# Mutating an antibody Fv against CcmA

The target is the cell shape determination protein CcmA from Gammaproteobacteria. Every structure and outcome here comes from computation, and no affinity has been measured.

Target sequence: MSIEHGKIEGDIEITSEFKMHGMFTGNVTVKQGGHLILHGMAAKSLTVEPGAVVEVPGMVTGNVVNNGGTLHIAGTVSGQVIENSGETNISENAALG

Starting design: VH: EVQLVESGGGLVQPGGSLRLSCAASGFDIDLSIIHWVRQAPGKGLEWVASIVAGLDDTYYADSVKGRFTISADTSKNTAYLQMNSLRAEDTAVYYCARSRFEDPGGFDYWGQGTLVTVSS VL: DIQMTQSPSSLSASVGDRVTITCRASQSRIVAVAWYQQKPGKAPKLLIYSNNRLQSGVPSRFSGSRSGTDFTLTISSLQPEDFATYYCQQQFLFTATFGQGTKVEIK

Predicted complex (target, then binder):
């Protein structure tokens, strides 16, 4: 389990358990084996690949793209939520752009 | 012990300028959203501007665009509101407030406000 | 983008009454609302965020709910310290919109 409270600059790929309380300044891709809990924010887009699990209680400023993983959105997405495949659940309390 | 303290309010003539400060303690503004909200005498709350200091991203209400500039100095843990071309309708108590990224939330901490009076 | 229309603008109530205040969002998209209490001369205080989540330190007599684009603050049994003005607010990322407020007065 990785836990981050600060900034991570640039694009990143997530392949394991990761709790983010700070901010990602680049695009985030969660790959097979990845489990991201985004309490903080992603300043660009967030992509969910097959076999990934992503929970968004925080914010995404760009698009959220599900390409075959499990995605739960409880927070805020400014861009589009693009459901190409996989399982996407959006909380009644979520705020979408 | 999260705290926000506004300063810099006062009396100014129409067309004048004023700079407000919002000094934060107990948290890093670099990892938060700082907002300015104003309240004219006897009126409701009006959001004015926001900054994501960690990204230097700024957002403004239509009523103040082009006249007001929000900024932050993360080394001083302080946000600012530069107010130019002031009008009588800008008279208000100005609050700074914080929100977090987590959950569609509200502004969980507020300062006590600073009064700006725009009068000839 | 989203306007918040709050009603009523004022109401009179007695200690022990159940009070409801409604806020309507101008759009039907998924929206989250916060509620604030403000007493004269004081800064607003957050009561409810994310429609129905109680802020730490706020009494459980306060609750929030949603039905479509209508958002409701309920005070289940009004206490003397609850006479104040209440505001709804939506925050979308980094911008916000407040309702015009509801003044709750002693009957």
């Amino acid at each position: 389990m990785s836990i981050e409270h600060g900034k991570i600059e640039g694009d990143i790929e997530i392949t394991s358990e990761f709790k983010m309380h700070g901010m990602f300044t680049g695009n985030v891709t969660v790959k097979q084996g990845g489990h991201l809990i985004l309490h903080g924010m992603a300043a660009k887009s967030l992509t969910v690949e097959p076999g990934a699990v992503v929970e968004v209680p925080g914010m995404v400023t760009g698009n959220v793209v599900n390409n075959g993983g499990t995605l739960h959105i409880a927070g805020t997405v400014s861009g589009q939520v693009i459901e190409n495949s996989g399982e996407t659940n959006i909380s009644e309390n979520a705020a979408l752009g | 012990e999260v705290q926000l303290v506004e300063s810099g309010g006062g009396l100014v003539q129409p067309g004048g300028s004023l700079r407000l400060s919002c000094a934060a303690s107990g948290f890093d503004i670099d990892l938060s959203i700082i907002h300015w909200v104003r309240q004219a005498p006897g009126k409701g709350l009006e959001w004015v501007a926001s900054i994501v200091a960690g990204l230097d991203d700024t957002y403004y209400a239509d009523s103040v665009k082009g006249r007001f500039t929000i900024s932050a100095d993360t080394s001083k843990n302080t946000a600012y509101l530069q107010m130019n071309s002031l009008r009588a309708e800008d008279t208000a108590v100005y609050y700074c407030a914080r929100s977090r990224f987590e959950d569609p939330g509200g502004f969980d901490y507020w300062g006590q406000g600073t009064l700006v009076t725009v009068s000839s | 983008d989203i306007q918040m229309t709050q009603s009523p603008s004022s109401l009179s109530a007695s200690v022990g009454d159940r009070v409801t205040i409604t806020c309507r969002a101008s759009q039907s998209r998924i929206v989250a609302v916060a509620w604030y209490q403000q007493k004269p001369g004081k800064a607003p205080k957050l009561l409810i965020y994310s429609n129905n989540r109680l802020q730490s330190g706020v009494p459980s007599r306060f609750s929030g709910s949603r039905s479509g684009t209508d958002f409701t603050l309920t005070i289940s049994s009004l206490q003397p310290e609850d006479f104040a003005t209440y505001y709804c607010q939506q925050q979308f990322l980094f911008t916000a919109t407040f309702g015009q407020g509801t003044k709750v007065e002693i009957k």

Numbering is sequential along each chain. HC and LC mark the antibody's heavy and light chains, and residues without a prefix are the target's.

The starting design sits across the target's loops. HC Phe101 rests against Met23, Gly40, Met41 and Met59, with HC Leu55 and LC Phe94 sharing this methionine patch. HC Glu102 and HC Asp103 make backbone hydrogen bonds to His39 and Pro57. The LC binds the target's tail in the model, from Glu92 to Gly97.

## Design 1

Mutating HC aspartate 30 to glutamine, HC leucine 31 to asparagine, HC phenylalanine 101 to tryptophan and LC isoleucine 30 to valine gives a design predicted to bind worse. HC Asn31 trades packing against Gly6 for a hydrogen bond to the His5 backbone. HC Trp101 loses Met23, and LC Phe94 loses Met41, so thinner coverage of the methionines may be the cost.

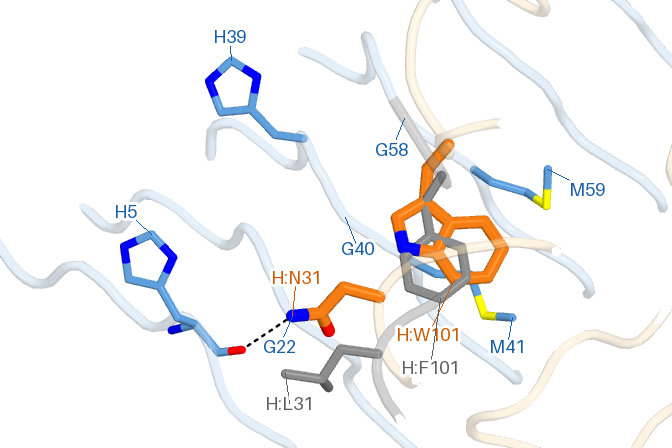
HC Trp101 and HC Asn31 near His5, Met41 and Met59, with old side chains gray, new ones orange and target residues blue. Dashes in these pictures mark polar contacts in a single prediction; a bond that most other predictions lack is treated as absent in the text.

## Design 2

With HC glutamate 102 to isoleucine, HC aspartate 103 to threonine, LC valine 31 to phenylalanine and LC phenylalanine 94 to arginine, the modelled interface deteriorates sharply. No reliable placement emerges. Isoleucine cannot reproduce the side-chain hydrogen bond to His39, and arginine puts charge where a ring met Met41 and Met59. Either could contribute.

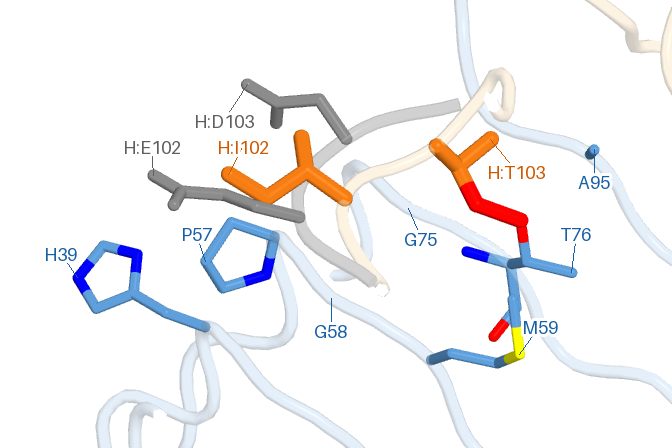
HC glutamate 102 to isoleucine and HC aspartate 103 to threonine, near His39 and Pro57.

## Design 3

HC aspartate 30 to tyrosine, HC phenylalanine 101 to asparagine and HC proline 104 to serine are together predicted to bind far worse. Small, polar HC Asn101 leaves the methionine patch and only grazes His21, while HC Leu55 loses Met41 and Ala43. New hydrogen bonds, including HC Ser104 to Thr76, apparently cannot replace that hydrophobic packing.

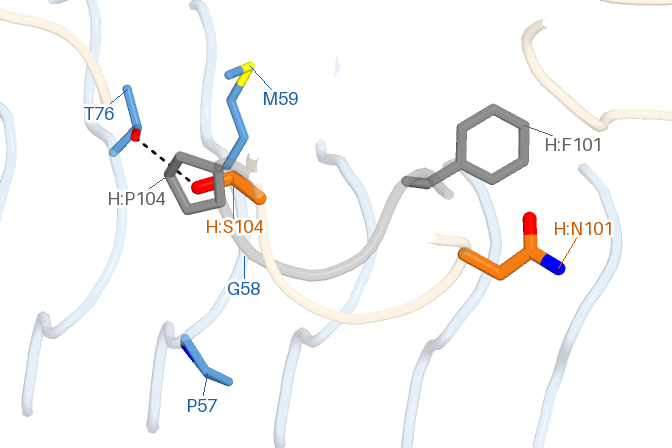
HC phenylalanine 101 to asparagine and HC proline 104 to serine near Met59 and Thr76, with the old binder laid onto the new pose.

## Design 4

The modelled interface deteriorates badly with HC leucine 55 to glycine, HC aspartate 103 to glutamate and LC alanine 32 to glycine. Lacking a side chain, HC Gly55 gives up Met23, Met41 and Ala43. HC Glu103 lies against Met59 and Thr76 but loses the backbone bond to Pro57. Bonds to Lys7 and Asn93 also disappear, suggesting a widespread loosening.

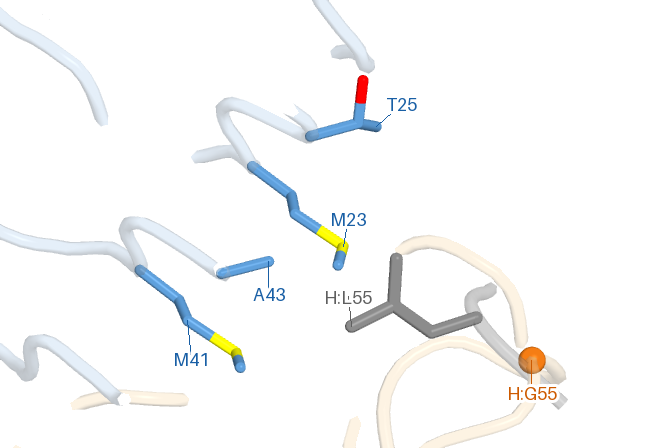
HC leucine 55 to glycine, beside Met23, Met41 and Ala43.

## Design 5

This design combines HC phenylalanine 101 to arginine, LC asparagine 51 to serine, LC phenylalanine 92 to valine and LC phenylalanine 94 to tyrosine, and is predicted to bind much worse. Its position on the target is uncertain. Charged arginine seems ill suited to the methionine patch, though the contacts with Asn93 and the tail are also at stake.

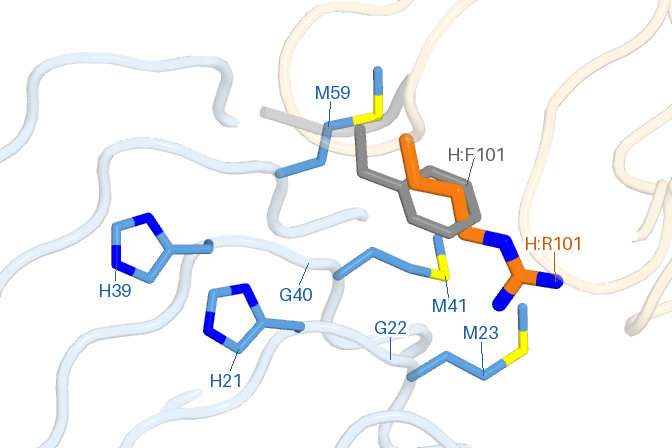
HC phenylalanine 101 to arginine near Met23, Met41 and Met59, with the variant laid onto the earlier pose.

## Design 6

After HC leucine 31 to asparagine, HC glutamate 102 to aspartate and LC leucine 93 to phenylalanine, the modelled interface deteriorates. LC Phe93 spreads from Ser78 onto Thr76, Val77, Leu96 and Gly97. However, the shorter HC Asp102 loses the backbone pairing with His39, while still hydrogen bonding to it, and HC Asn31 again leaves Gly6. These losses may outweigh the added packing.

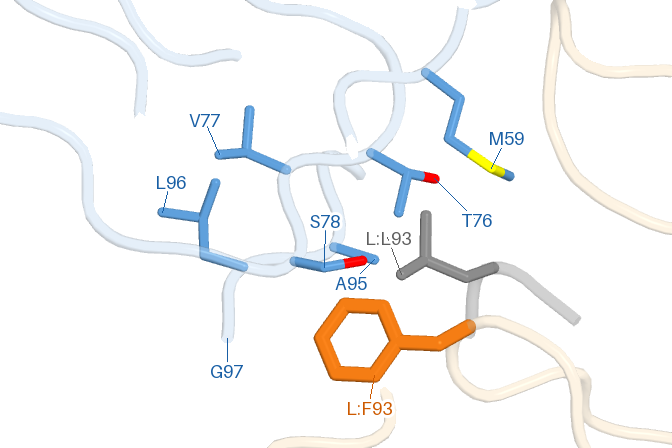
LC leucine 93 to phenylalanine, near Thr76, Ser78 and Leu96.

## Design 7

A design with HC phenylalanine 101 to tyrosine, HC glutamate 102 to glutamine and LC arginine 29 to serine is predicted to bind worse. Like tryptophan, HC Tyr101 loses Met23. Neutral HC Gln102 stays against His39 but no longer hydrogen bonds to it, so even conservative mutations appear to disturb this loop.

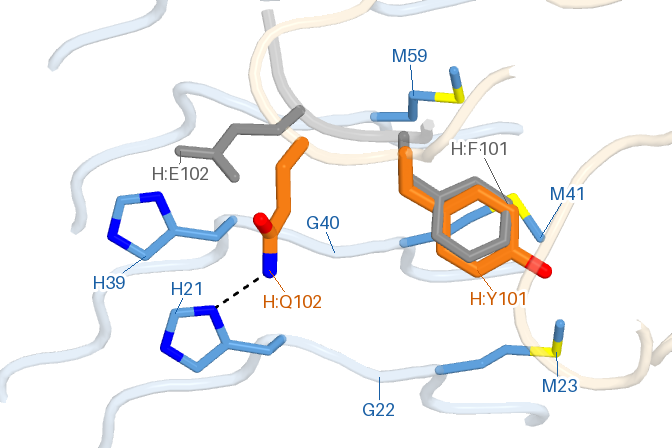
HC phenylalanine 101 to tyrosine and HC glutamate 102 to glutamine, near Met23, His39 and Met41.

## Design 8

Next come HC valine 52 to isoleucine, HC glycine 54 to tryptophan and LC serine 50 to arginine, and the modelled interface deteriorates greatly. HC Ile52 reaches Met41, and LC Arg50 bonds to the Ala74 backbone instead of Asn93. HC Trp54 covers Lys7, Glu9, Met23 and Thr25 but loses the backbone bond to Lys7. Its bulk may displace other residues, since HC Leu55 leaves Met23 and LC Phe94 leaves Met41.

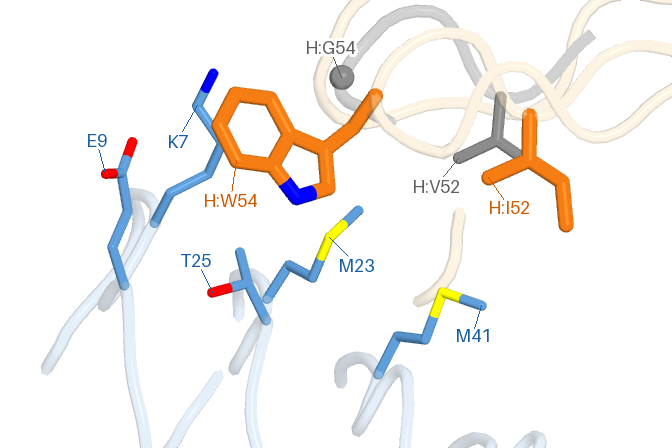
HC glycine 54 to tryptophan and HC valine 52 to isoleucine, near Lys7, Met23 and Met41.

## Design 9

Changing HC aspartate 30 to asparagine, HC glycine 54 to asparagine, LC phenylalanine 92 to methionine and LC leucine 93 to threonine yields a design predicted to bind far worse. The mutations affect residues facing both Lys7 and the tail, but without a dependable model of the complex the cause stays open. The starting design remains the best design so far.

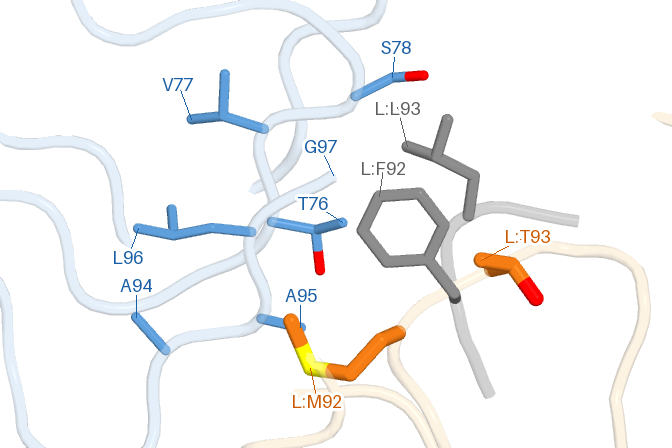
LC phenylalanine 92 to methionine and LC leucine 93 to threonine near Ser78 and Leu96, with the variant laid onto the earlier pose.

## Design 10

With HC valine 52 to leucine, LC serine 50 to lysine and LC phenylalanine 92 to leucine, the modelled interface improves. HC Leu52 reaches Met41, LC Lys50 bonds to the Ala74 backbone, and LC Leu92 keeps the tail contacts while adding Ser78. HC Leu55 now lies against Met23 and Thr25, and HC Gly54 loses its bond to Lys7.

Design 8 makes similar gains at Met41 and Ala74, hinting that its tryptophan is the liability there, although no mutation is isolated. All three mutations carry forward into the new best design so far.

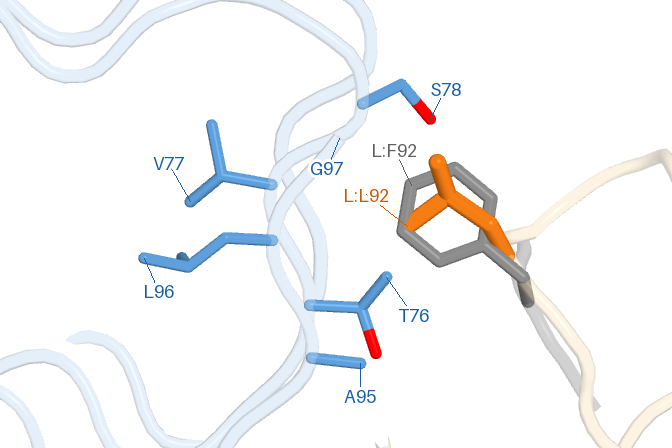
LC phenylalanine 92 to leucine, near Ser78, Ala95, Leu96 and Gly97.

## Design 11

Adding HC leucine 55 to tyrosine, LC alanine 32 to glycine, LC asparagine 51 to leucine and LC leucine 93 to phenylalanine makes the modelled interface deteriorate severely. The Fv finds no convincing position. LC Leu51 cannot make the side-chain hydrogen bond to Asn93, and the larger rings might crowd the surfaces around Met23 and Thr76.

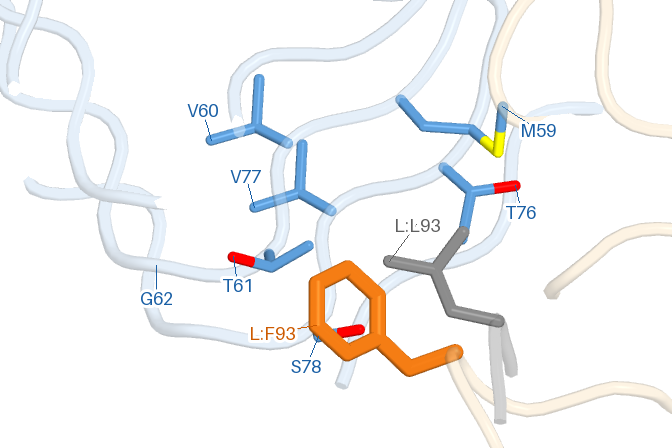
LC leucine 93 to phenylalanine near Met59, Thr76 and Ser78, with the variant laid onto the earlier pose.

## Design 12

The combination of HC aspartate 30 to asparagine, HC leucine 31 to isoleucine, LC arginine 29 to lysine and LC leucine 92 to isoleucine is predicted to bind worse. A salt bridge from HC Asp30 to Lys7 becomes a neutral hydrogen bond. HC Ile31 loses Lys7, and LC Ile92 loses Ser78 and Ala95. Branching nearer the backbone may limit isoleucine's reach at both sites.

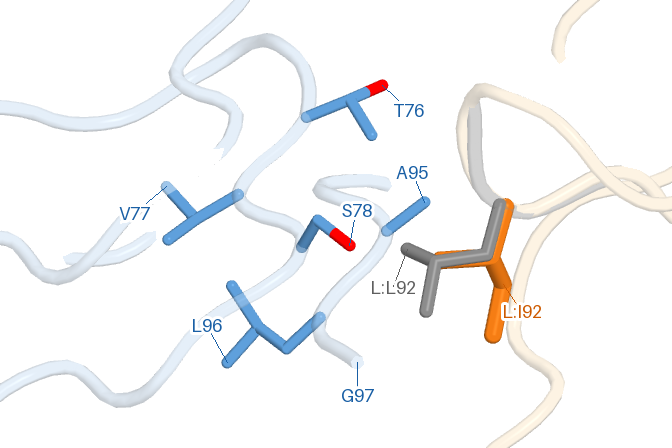
LC leucine 92 to isoleucine, near Ser78, Ala95 and Leu96.

## Design 13

Mutating HC leucine 31 to phenylalanine, HC serine 32 to alanine, LC alanine 32 to proline and LC leucine 93 to alanine gives a design predicted to bind better. HC Phe31 extends from Lys7 and Met23 onto Gly6 and Gly22, where the absence of side chains plausibly suits a flat ring. LC Pro32 settles against Ala94 and Ala95, and HC Gly54 regains its bond to Lys7.

LC Ala93 gives up most of its predecessor's packing, and HC Ala32 makes no lasting contact, so their contributions are unclear. All four mutations are kept in the best design so far.

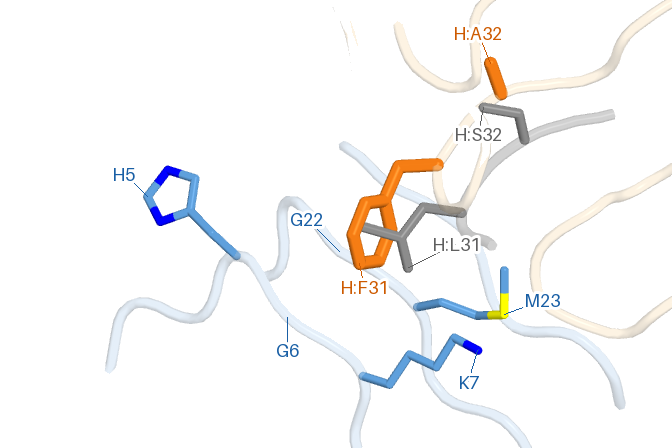
HC leucine 31 to phenylalanine and HC serine 32 to alanine, near Gly6, Lys7, Gly22 and Met23.

## Design 14

Under HC leucine 52 to tryptophan, HC aspartate 103 to threonine, LC valine 31 to isoleucine and LC phenylalanine 94 to methionine, the modelled interface deteriorates markedly. No trustworthy arrangement results. Tryptophan may be too large for the space by Met23 and Met41, and threonine might alter the backbone that pairs with Pro57.

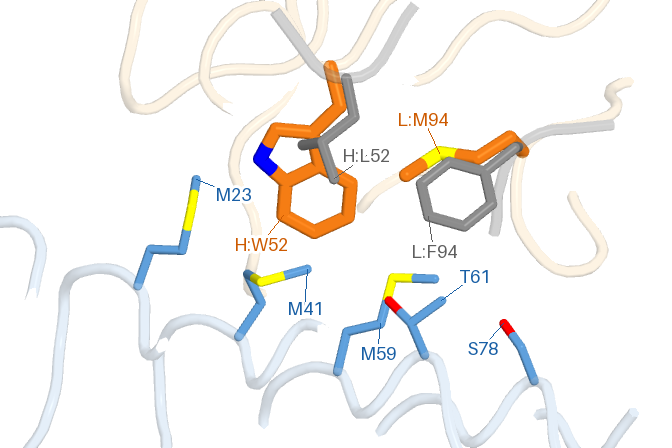
HC leucine 52 to tryptophan and LC phenylalanine 94 to methionine, near Met23, Met41 and Met59.

## Design 15

With HC phenylalanine 31 to histidine, HC arginine 100 to asparagine, LC asparagine 51 to serine and LC asparagine 52 to glutamate, the Fv is predicted to bind far worse. HC His31 merely brushes His5, and LC Ser51 loses the bond to Asn93. LC Glu52 keeps its own bond to Asn93 but sits near the target's Glu92, where repulsion is likely. The backbone pairings with His39 and Pro57 also vanish.

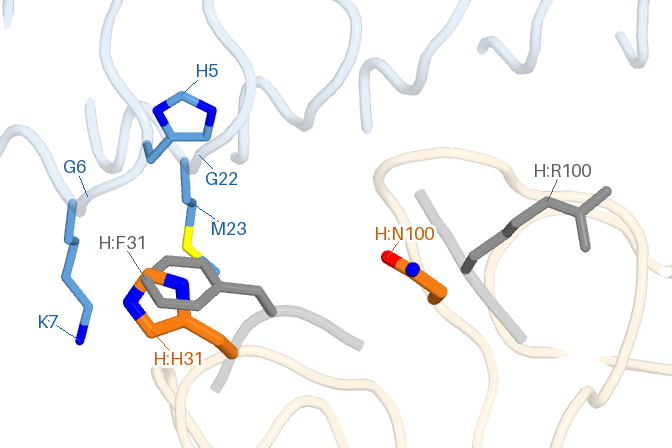
HC phenylalanine 31 to histidine and HC arginine 100 to asparagine, with His5, Gly6, Lys7 and Met23.

## The final design

Design 13 is the best overall. It carries the mutations of designs 10 and 13, has a confidently modelled interface, and is predicted to bind far better than the start.

Final sequence: VH: EVQLVESGGGLVQPGGSLRLSCAASGFDIDFAIIHWVRQAPGKGLEWVASILAGLDDTYYADSVKGRFTISADTSKNTAYLQMNSLRAEDTAVYYCARSRFEDPGGFDYWGQGTLVTVSS VL: DIQMTQSPSSLSASVGDRVTITCRASQSRIVPVAWYQQKPGKAPKLLIYKNNRLQSGVPSRFSGSRSGTDFTLTISSLQPEDFATYYCQQQLAFTATFGQGTKVEIK

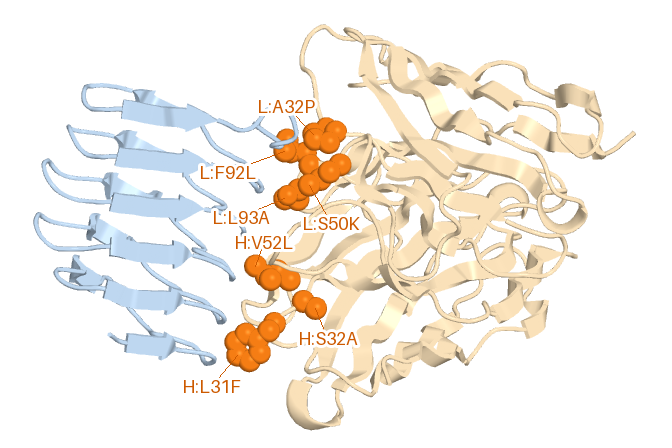
The final complex, with the target pale blue, the binder pale orange and side chains that differ from the start as orange spheres.

## What this target wants

Because mutations come in groups, preferences at single positions are inferences. The predictions favor hydrophobic cover over Met23, Met41 and Met59, supplied by HC Phe101, HC Leu52, HC Leu55 and HC Ile33. Beside it, they favor HC Phe31 over Gly6 and Gly22, with HC Asp30 and HC Gly54 engaging Lys7. HC Glu102 and HC Asp103 preserve the backbone pairings with His39 and Pro57.

Along the tail, the predictions favor compact nonpolar LC Pro32 and LC Leu92, and hydrogen bonds to Asn93 from LC Lys50, LC Asn51 and LC Asn52. LC Arg66 forms a salt bridge with Glu92.

They argue against polar residues at HC 31 or HC 101, tryptophan at HC 52 or HC 54, glycine at HC 55, and negative charge near Glu92. Extra packing does not appear to pay when established backbone hydrogen bonds and methionine coverage are lost together.